# Nanobody variants against a bacterial antibiotic biosynthesis monooxygenase

Target, antibiotic biosynthesis monooxygenase: MSEQLTVIAFMRAKPGAEEELGRRLMELVEASRQETGCLNYDLHRSNTDPAVWCMYENWRSRVDLDAHFQTTYLQRFAQDKDRLLAGDSDMHYLSMVSAQAASRSV

Starting nanobody, numbered sequentially along the chain: QVQLVESGGGLVQTGDSLRLSCAASGRDFSTFFMGWFRQAPGKERELVAAIDPPGWSTYYADFAKGRFTISRDNAKNMLYLRMSSLKPEDTAVYYCAAASSLRTLRYEEDYAYWGQGTQVTVSS

The two are predicted to dock like this:
């Protein structure tokens, strides 16, 4: 199956690690967007809880997501997760069932 | 196309700890969602814990929260369940299971591959 896959990942920083987590996640944004299978990789921060960060991702296929998980930069981030995160990442693997909305300029 | 073999079961006392292992053979272990299930005599098989392919997100049944820890080592093709503070009601056959599906994997019908099971018996 080569259908597009959506990932929504919520991560809660340990107290005091909120800004460091954001910087590390921004590095992932820059690297991930260079992967040919990455359709978007968009970092968000909760407006109600500054410890909560969210990554919104779409991948061309499951194979492309699997390749993403094997990258050295994501493996390096994974080695630091216990230091940065207050718990597990809350990973949601989704299929888009609507058509993608057209982009609009601000 | 994965074969799963559980080990580490046995007879233990209430309050003991035990670590179950699941050895996977075949290709692409790192792409599978993995789960531990258990079945007590006369009961339906139920989810104990599940883990996503990279090992970043875990789910625990209510009875397992705080006592059991699922983990995986993708380099060694191993899945683990560390069980602590064991109780007689934890007595069951424990199964390792794998799925390639990307849907939420909290139900046994989502898992395509199963081990033979390992018996855990917790005495009073």

Every structure and binding outcome here is a computed prediction, and none has been measured.

## 1. P54L + S100A

With P54L + S100A installed, the nanobody is predicted to be a poorer binder than the starting design, which remains our template. In CDR2, Pro54 rests against target Phe69, whereas leucine reaches toward target Leu74 and Ala78. In CDR3, Ala100 only grazes target Arg62, losing the backbone hydrogen bond that Ser100 makes there.

Elsewhere, binder Ser30, Thr31 and Gly55 pick up contacts with target Gln75, Gln70 and Lys81, respectively, while binder Ser57 loses its hydrogen bond to the backbone of target Ser89. This looks like an unprofitable shift in the fit, and either swap could be responsible.

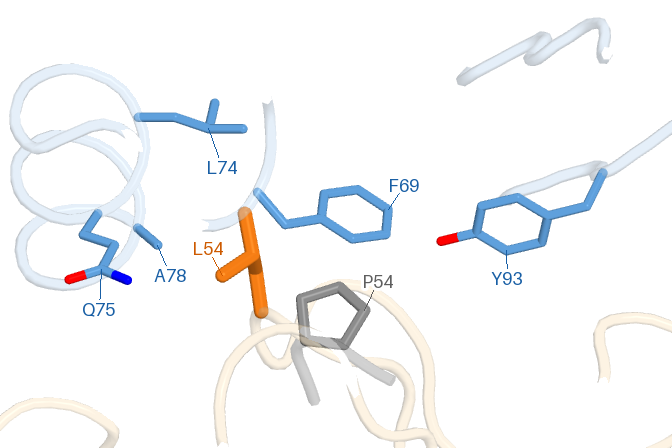
P54L is shown with the old side chain in gray, the new one in orange, and target Phe69, Leu74, Gln75, Ala78 and Tyr93 in blue. Each close-up shows one of several predicted models, with close polar atoms joined by dashes; a bond that most other predictions lack is treated as absent in the text.

## 2. D52S + P54F

After D52S + P54F, the binder is expected to hold the target far more loosely than the template does. The template's Asp52, in CDR2, lies against target Tyr93 and hydrogen-bonds to it, while Pro54 meets target Phe69. The variant cannot be placed reliably, so there are no new contacts to read. Serine may be too short to reach the tyrosine, or phenylalanine may fit badly, and we cannot separate the two.

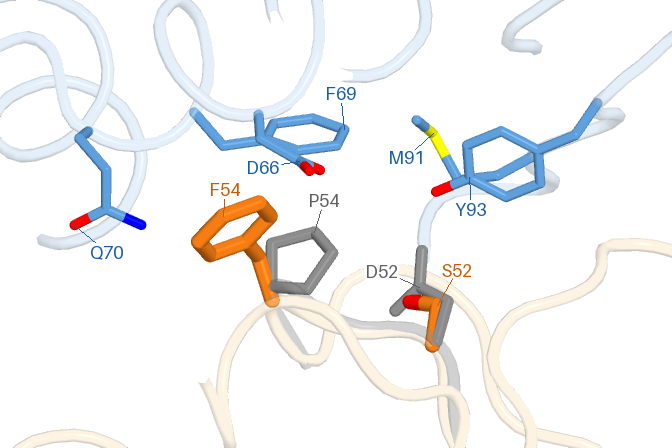
D52S + P54F is laid onto the earlier design's pose, near target Asp66, Phe69, Met91 and Tyr93.

## 3. P53S

The P53S variant comes out about level with the template in predicted binding, and we keep the proline. Pro53 in CDR2 only skims target Arg62 and Tyr93, and serine makes similarly faint contact with target Phe69. Binder Ser57 gains a hydrogen bond to the backbone of target Met91, but binder Thr58 and Ser100 lose theirs to target Asp88 and Arg62. The gains and losses appear to cancel.

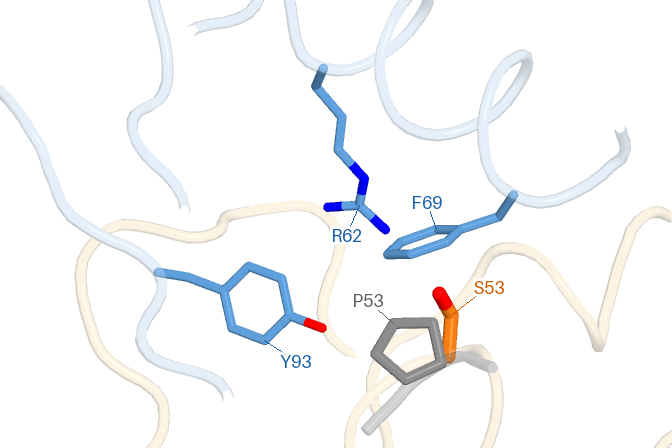
The view of P53S includes target Arg62, Phe69 and Tyr93.

## 4. W56D

With W56D in place, the prediction is for a much inferior binder. Trp56 in CDR2 sits among target Phe69, Leu74, Ala78, Lys81 and Met91, and its backbone hydrogen-bonds to that of target Ser89. With aspartate, no dependable pose emerges. A carboxylate might in principle pair with the lysine, but this surface is mostly nonpolar, and a small charged group is probably a poor substitute for a broad indole ring.

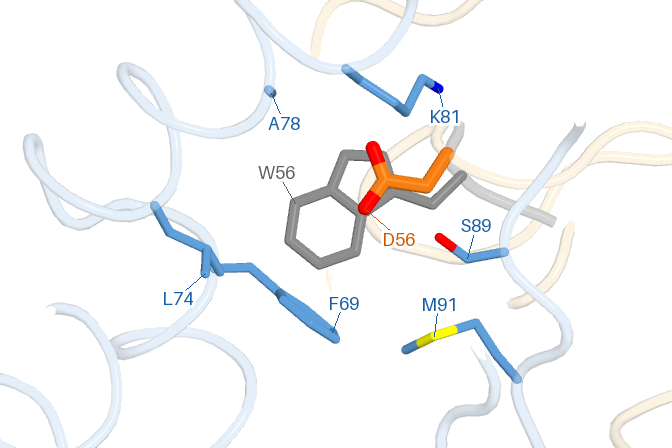
W56D is seen among target Phe69, Leu74, Ala78, Lys81, Ser89 and Met91.

## 5. D52E

After D52E, the modelled grip on the target is far weaker than the template's. Asp52's contact and hydrogen bond with target Tyr93 give way to a complex too uncertain to interpret. Glutamate keeps the charge and adds just one methylene, so I infer that this position depends on where the carboxylate sits, and that negative charge alone is insufficient.

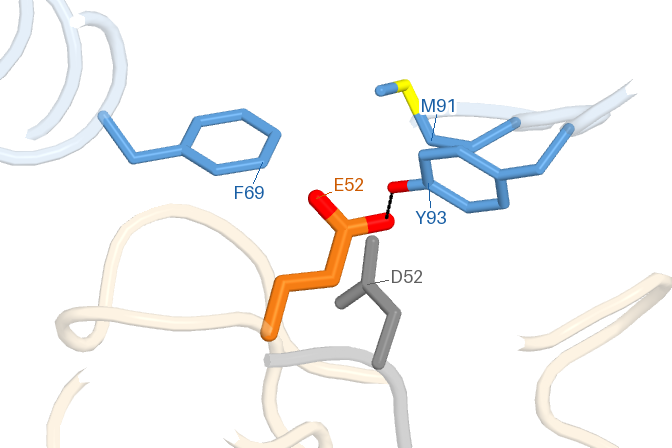
D52E appears beside target Phe69, Met91 and Tyr93.

## 6. F29D + P54Y

The F29D + P54Y variant is predicted to bind more tightly than the template, and it becomes the new template. Where Pro54 meets only target Phe69, Tyr54 lies against target Leu65, Asp66, Phe69 and Tyr93 and hydrogen-bonds to Arg62 and Asp66. Tyrosine suits such a mixed surface, with a ring for the nonpolar parts and a hydroxyl that can both donate and accept hydrogen bonds.

Binder Trp56 gains contact with target Ser89, binder Leu102 reaches target Tyr93, and binder Ser57 bonds to the backbone of target Met91, although binder Ser100 loses its bond to Arg62. Position 29, in CDR1, has no persistent target contact with either side chain. The contacts point toward the tyrosine, but an indirect contribution from Asp29 remains possible.

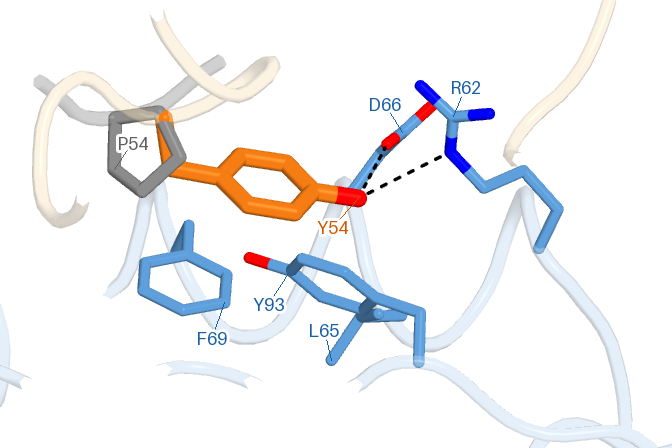
P54Y is shown with target Arg62, Leu65, Asp66, Phe69 and Tyr93.

## 7. T31M + Y54I

With T31M + Y54I installed, the nanobody is expected to be a much poorer binder, so neither swap is kept. In CDR1, Thr31 makes a backbone hydrogen bond to target Arg62, whereas methionine simply leans on target Arg62 and Tyr93. Ile54 still touches target Phe69 and Tyr93, but gives up the tyrosine's hydrogen bonds and its contact with target Leu65 and Asp66. Binder Ser57 also loses its bond to target Met91. Taken together, the swaps suggest that nonpolar contact cannot make up for the hydrogen bonds around Arg62 and Asp66.

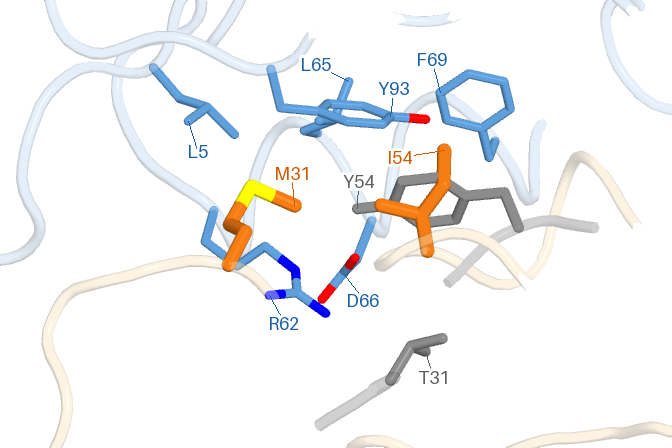
T31M + Y54I is drawn with target Leu5, Arg62, Leu65, Asp66, Phe69 and Tyr93.

## 8. Y54L + W56R

After Y54L + W56R, the binder is predicted to hold on far more loosely than the template does, and no trustworthy pose remains. Leucine cannot reproduce Tyr54's hydrogen bonds to target Arg62 and Asp66. Arginine replaces the ring lying against target Phe69, Phe77, Ala78 and Met91, and would bring positive charge close to target Lys81. Either change could be costly.

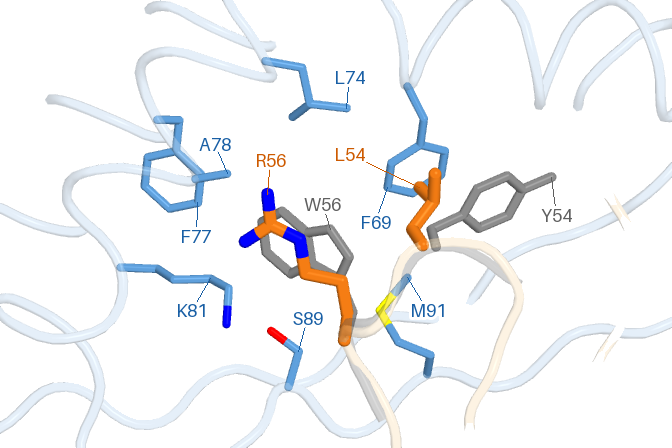
Y54L + W56R is laid onto the earlier design's pose, with target Phe69, Leu74, Phe77, Ala78, Lys81 and Met91.

## 9. D52L + Y54I

The D52L + Y54I variant falls far below the template in predicted binding. Both template residues touch target Tyr93, with Asp52 hydrogen-bonding to it and Tyr54 to target Arg62 and Asp66. The aliphatic replacements can make none of those side-chain bonds, and the binder finds no settled position. Ile54 still allows a pose in variant 7, which casts suspicion on Leu52, though that comparison is imperfect.

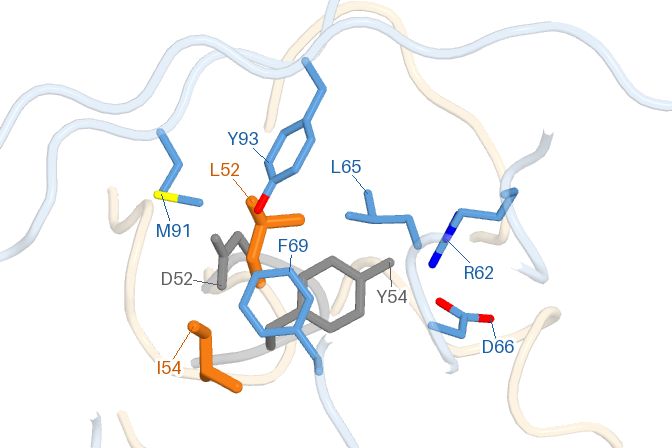
D52L + Y54I is superimposed on the earlier design's pose, beside target Arg62, Leu65, Asp66, Phe69, Met91 and Tyr93.

## 10. F33H

With F33H in place, the nanobody is computed to be an inferior binder, and Phe33 stays. This CDR1 ring rests on target Tyr93, which the smaller, more polar histidine hardly reaches. The backbone hydrogen bond between binder Trp56 and target Ser89 also disappears, so Phe33 may help seat the neighboring CDR2 loop as well as cover the tyrosine.

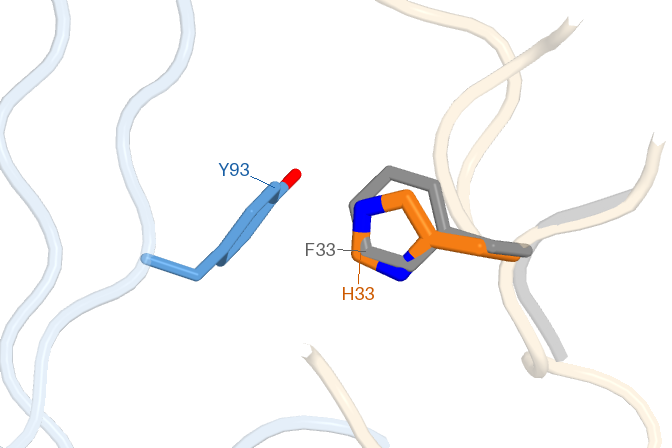
F33H is shown next to target Tyr93.

## 11. F32Y

After F32Y, the binder is expected to hold the target about as tightly as the template does, and the swap is not adopted. Phenylalanine and tyrosine at this CDR1 position both just brush target Arg62. The added hydroxyl seems to meet neither a partner nor an obstacle.

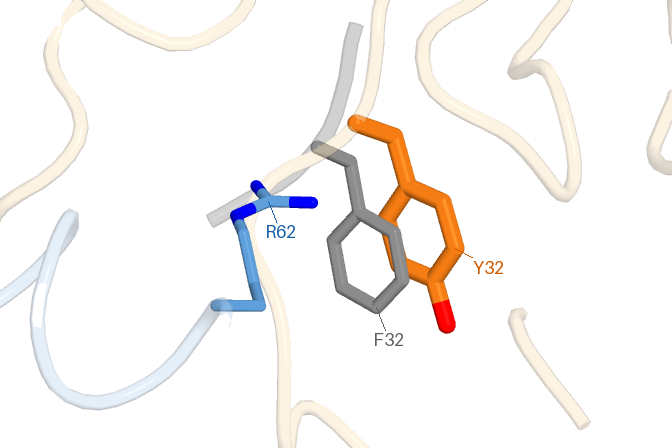
F32Y is shown next to target Arg62.

## 12. P53Y + W56K

The P53Y + W56K variant is predicted to bind far more weakly than the template, with no reliable placement on the target. In this template Pro53 sits against target Tyr93, where a bulky ring may crowd the loop. Lysine at 56 removes the indole from the patch around target Phe69, Phe77 and Met91, and could repel target Lys81. That agrees with the other charged replacements of Trp56, although the swap at 53 may share the blame.

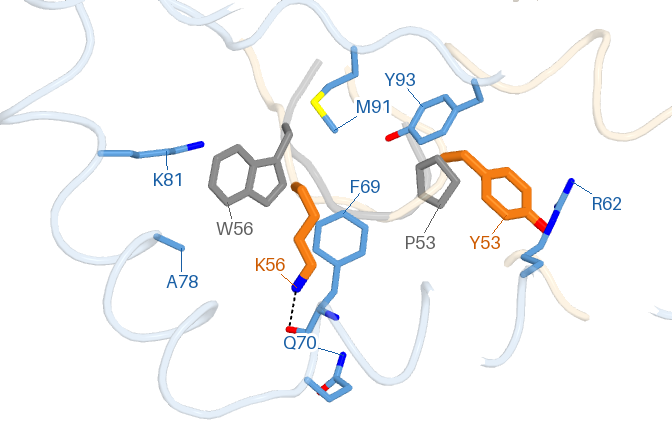
P53Y + W56K is drawn with target Arg62, Phe69, Ala78, Lys81, Met91 and Tyr93.

## 13. W56N

With W56N installed, the prediction is for a poorer binder, so the tryptophan stays. Asparagine preserves the backbone hydrogen bond to target Ser89 and the contact with Met91, and adds a hydrogen bond to target Lys81. It loses the tryptophan's contact with target Phe69, Phe77 and Ala78. A neutral amide appears easier to accommodate than the charged residues tried here, but its new bond does not seem to repay the lost nonpolar coverage.

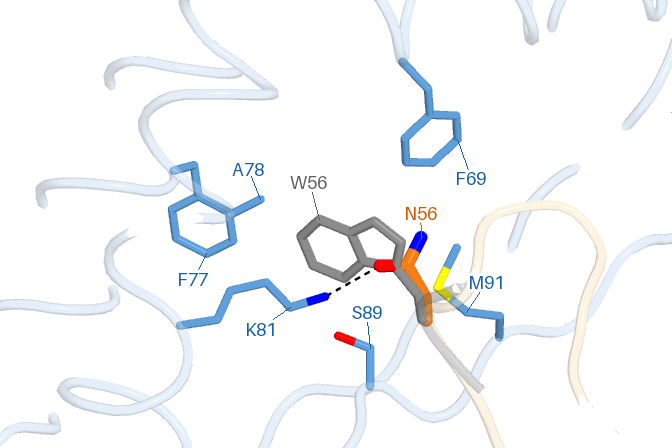
W56N is seen among target Phe69, Phe77, Ala78, Lys81, Ser89 and Met91.

## 14. P53S

After P53S, the modelled hold on the target is tighter than the template's, and this variant becomes the template. Position 53 trades proline's contact with target Tyr93 for a hydrogen bond to target Arg62. CDR1 also engages more: binder Asp29 settles against Arg62 and makes a backbone hydrogen bond to it, and binder Phe32 reaches target Leu5. Meanwhile Leu102 in CDR3 lets go of target Leu5, Arg62 and Tyr93.

The same swap is neutral in variant 3, before Asp29 and Tyr54 are present. Its value therefore seems to depend on that background, perhaps because those residues help hold Arg62 within reach of a short hydroxyl side chain.

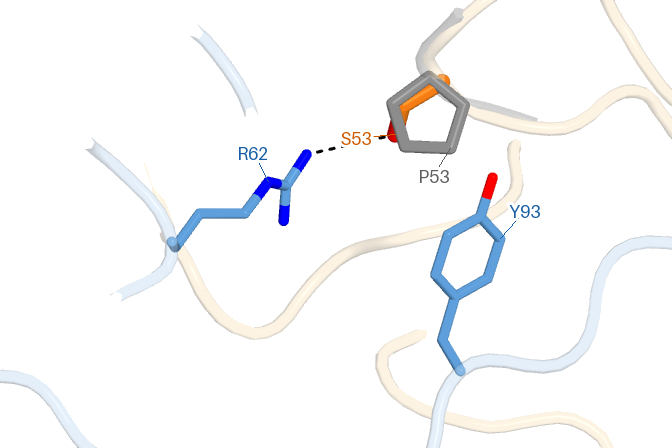
P53S is shown with target Arg62 and Tyr93.

## 15. D110S

The D110S variant is on a par with the template in predicted binding, and we keep the aspartate. Neither side chain at this CDR3 position makes lasting contact with the target, which probably explains why removing the charge matters so little.

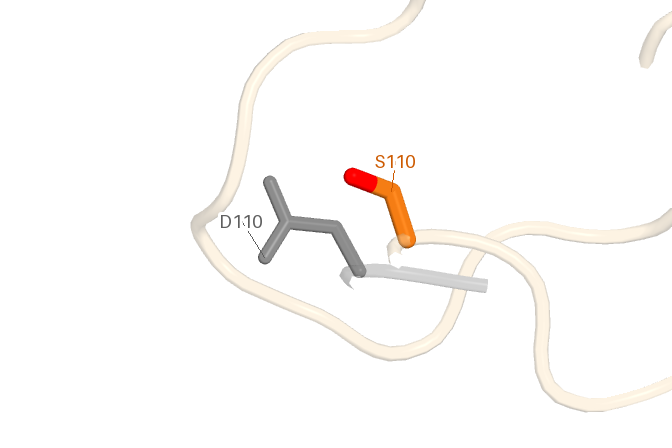
D110S is shown with no target residue close enough to draw.

## 16. F32W + Y54S

With F32W + Y54S in place, the nanobody is expected to be a far inferior binder, and its pose is unresolved. Phe32 now nestles against target Leu5, Arg62 and Tyr93, where tryptophan could be too large. Ser54 retains a hydroxyl but lacks the ring that covers target Leu65 and Phe69 and carries that hydroxyl out to Arg62 and Asp66. We cannot say how the loss divides between the swaps.

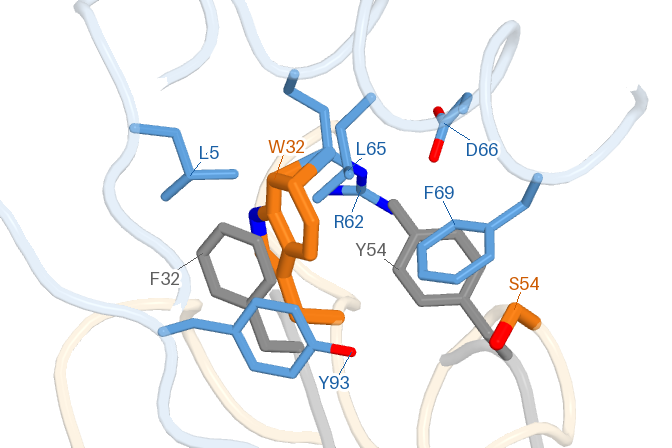
F32W + Y54S is drawn with target Leu5, Arg62, Leu65, Asp66, Phe69 and Tyr93.

## 17. S53Q

After S53Q, the binder is predicted to hold on much more loosely than the template does. Glutamine still makes a hydrogen bond, but to target Asp66 in place of Arg62. In CDR1, Asp29 stops resting against that arginine, Thr31 loses its backbone bond to it, and Phe32 leaves target Leu5. The longer side chain seems to unsettle the arrangement around Arg62, which argues for keeping position 53 small.

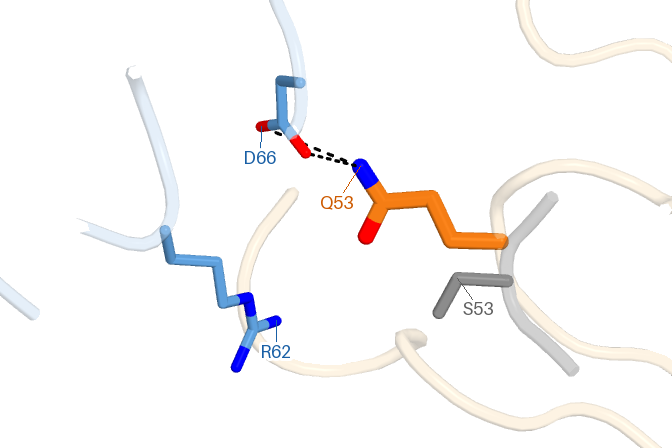
S53Q appears with target Arg62 and Asp66.

## 18. F32L

The F32L variant is a weaker binder than the template by prediction, so Phe32 is retained. Leucine touches the same target residues, Leu5, Arg62 and Tyr93, and binder Leu102 even gains contact with target Leu94. The contacts alone do not explain the drop. A flat aromatic ring may simply fit better against the arginine and tyrosine than a branched chain does.

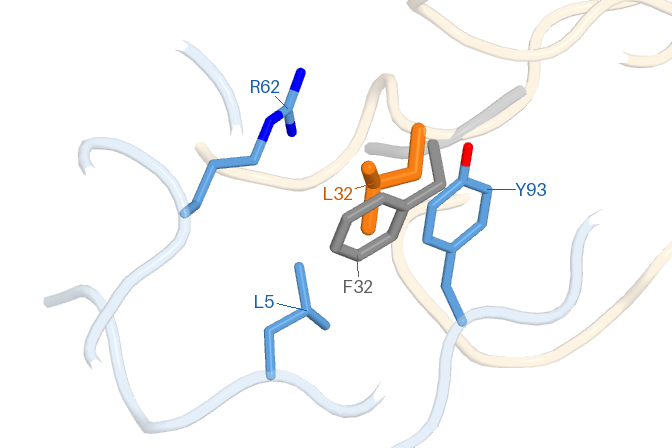
F32L is shown among target Leu5, Arg62 and Tyr93.

## 19. Y54N

With Y54N installed, the nanobody is computed to be a much poorer binder, and no convincing pose survives. Asparagine can hydrogen-bond, but it is probably too short to bridge target Arg62 and Asp66 while covering Leu65, Phe69 and Tyr93. Because this swap comes alone, it is our cleanest evidence that the template depends on Tyr54.

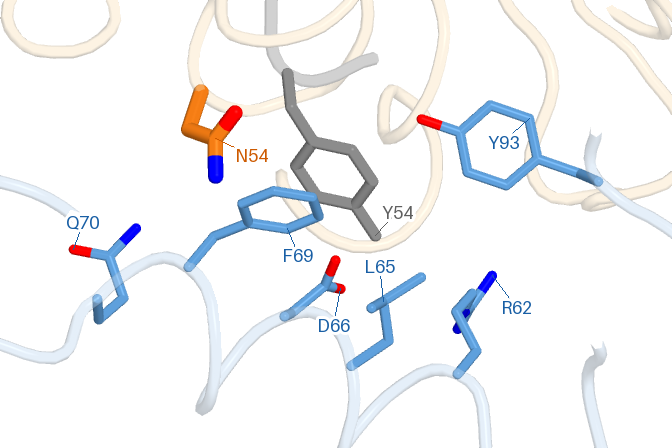
Y54N is seen with target Arg62, Leu65, Asp66, Phe69, Gln70 and Tyr93.

## The resulting design

The best design is variant 14, which carries F29D + P53S + P54Y. It is predicted to bind far better than the starting nanobody, with moderate confidence in the modelled interface.

Final sequence: QVQLVESGGGLVQTGDSLRLSCAASGRDDSTFFMGWFRQAPGKERELVAAIDSYGWSTYYADFAKGRFTISRDNAKNMLYLRMSSLKPEDTAVYYCAAASSLRTLRYEEDYAYWGQGTQVTVSS

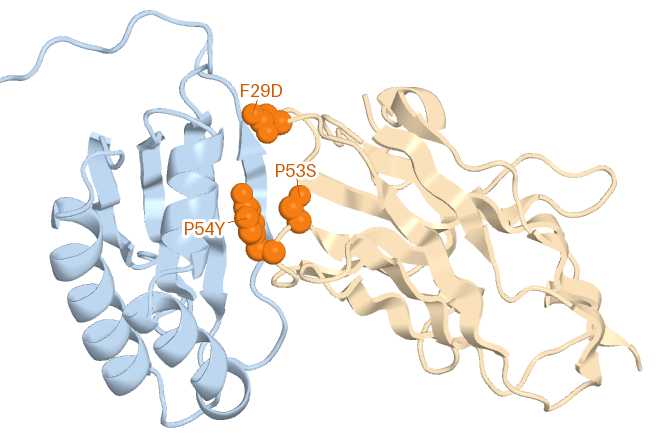
The whole final complex is shown with the target in pale blue, the binder in pale orange, and the side chains that differ from the start as orange spheres.

## What this target wants from a binder

The predictions favor an interface carried by CDR2 and supported by CDR1, with two aromatic anchors. Binder Trp56 covers the largely nonpolar patch formed by the target's helical Phe69, Leu74, Phe77, Ala78 and Lys81 and its strand residue Met91. Binder Tyr54 combines ring contact with hydrogen bonds to target Arg62 and Asp66.

Around target Tyr93, they favor aspartate at binder position 52 and phenylalanine at 32 and 33. Tyrosine at 32 is tolerated, though it is tried only before that position becomes fully engaged. Around target Arg62, they favor a small serine at 53 once Asp29 and Tyr54 are present, along with backbone hydrogen bonds from binder Asp29 and Thr31. The final model also has a salt bridge from binder Arg27 to target Asp66, and hydrogen bonds from binder Ser57, Thr58 and Tyr59 to the target stretch from Asp88 to Met91, though no swap tests those residues.

The predictions argue against charged or small polar residues at 56, aliphatic or short polar residues at 54, longer side chains at 52 or 53, leucine at 32 and histidine at 33. Several of those replacements occur only in paired swaps, so the firmest lessons come from the single swaps, which favor keeping the aromatic anchors and placing each polar group at the right reach.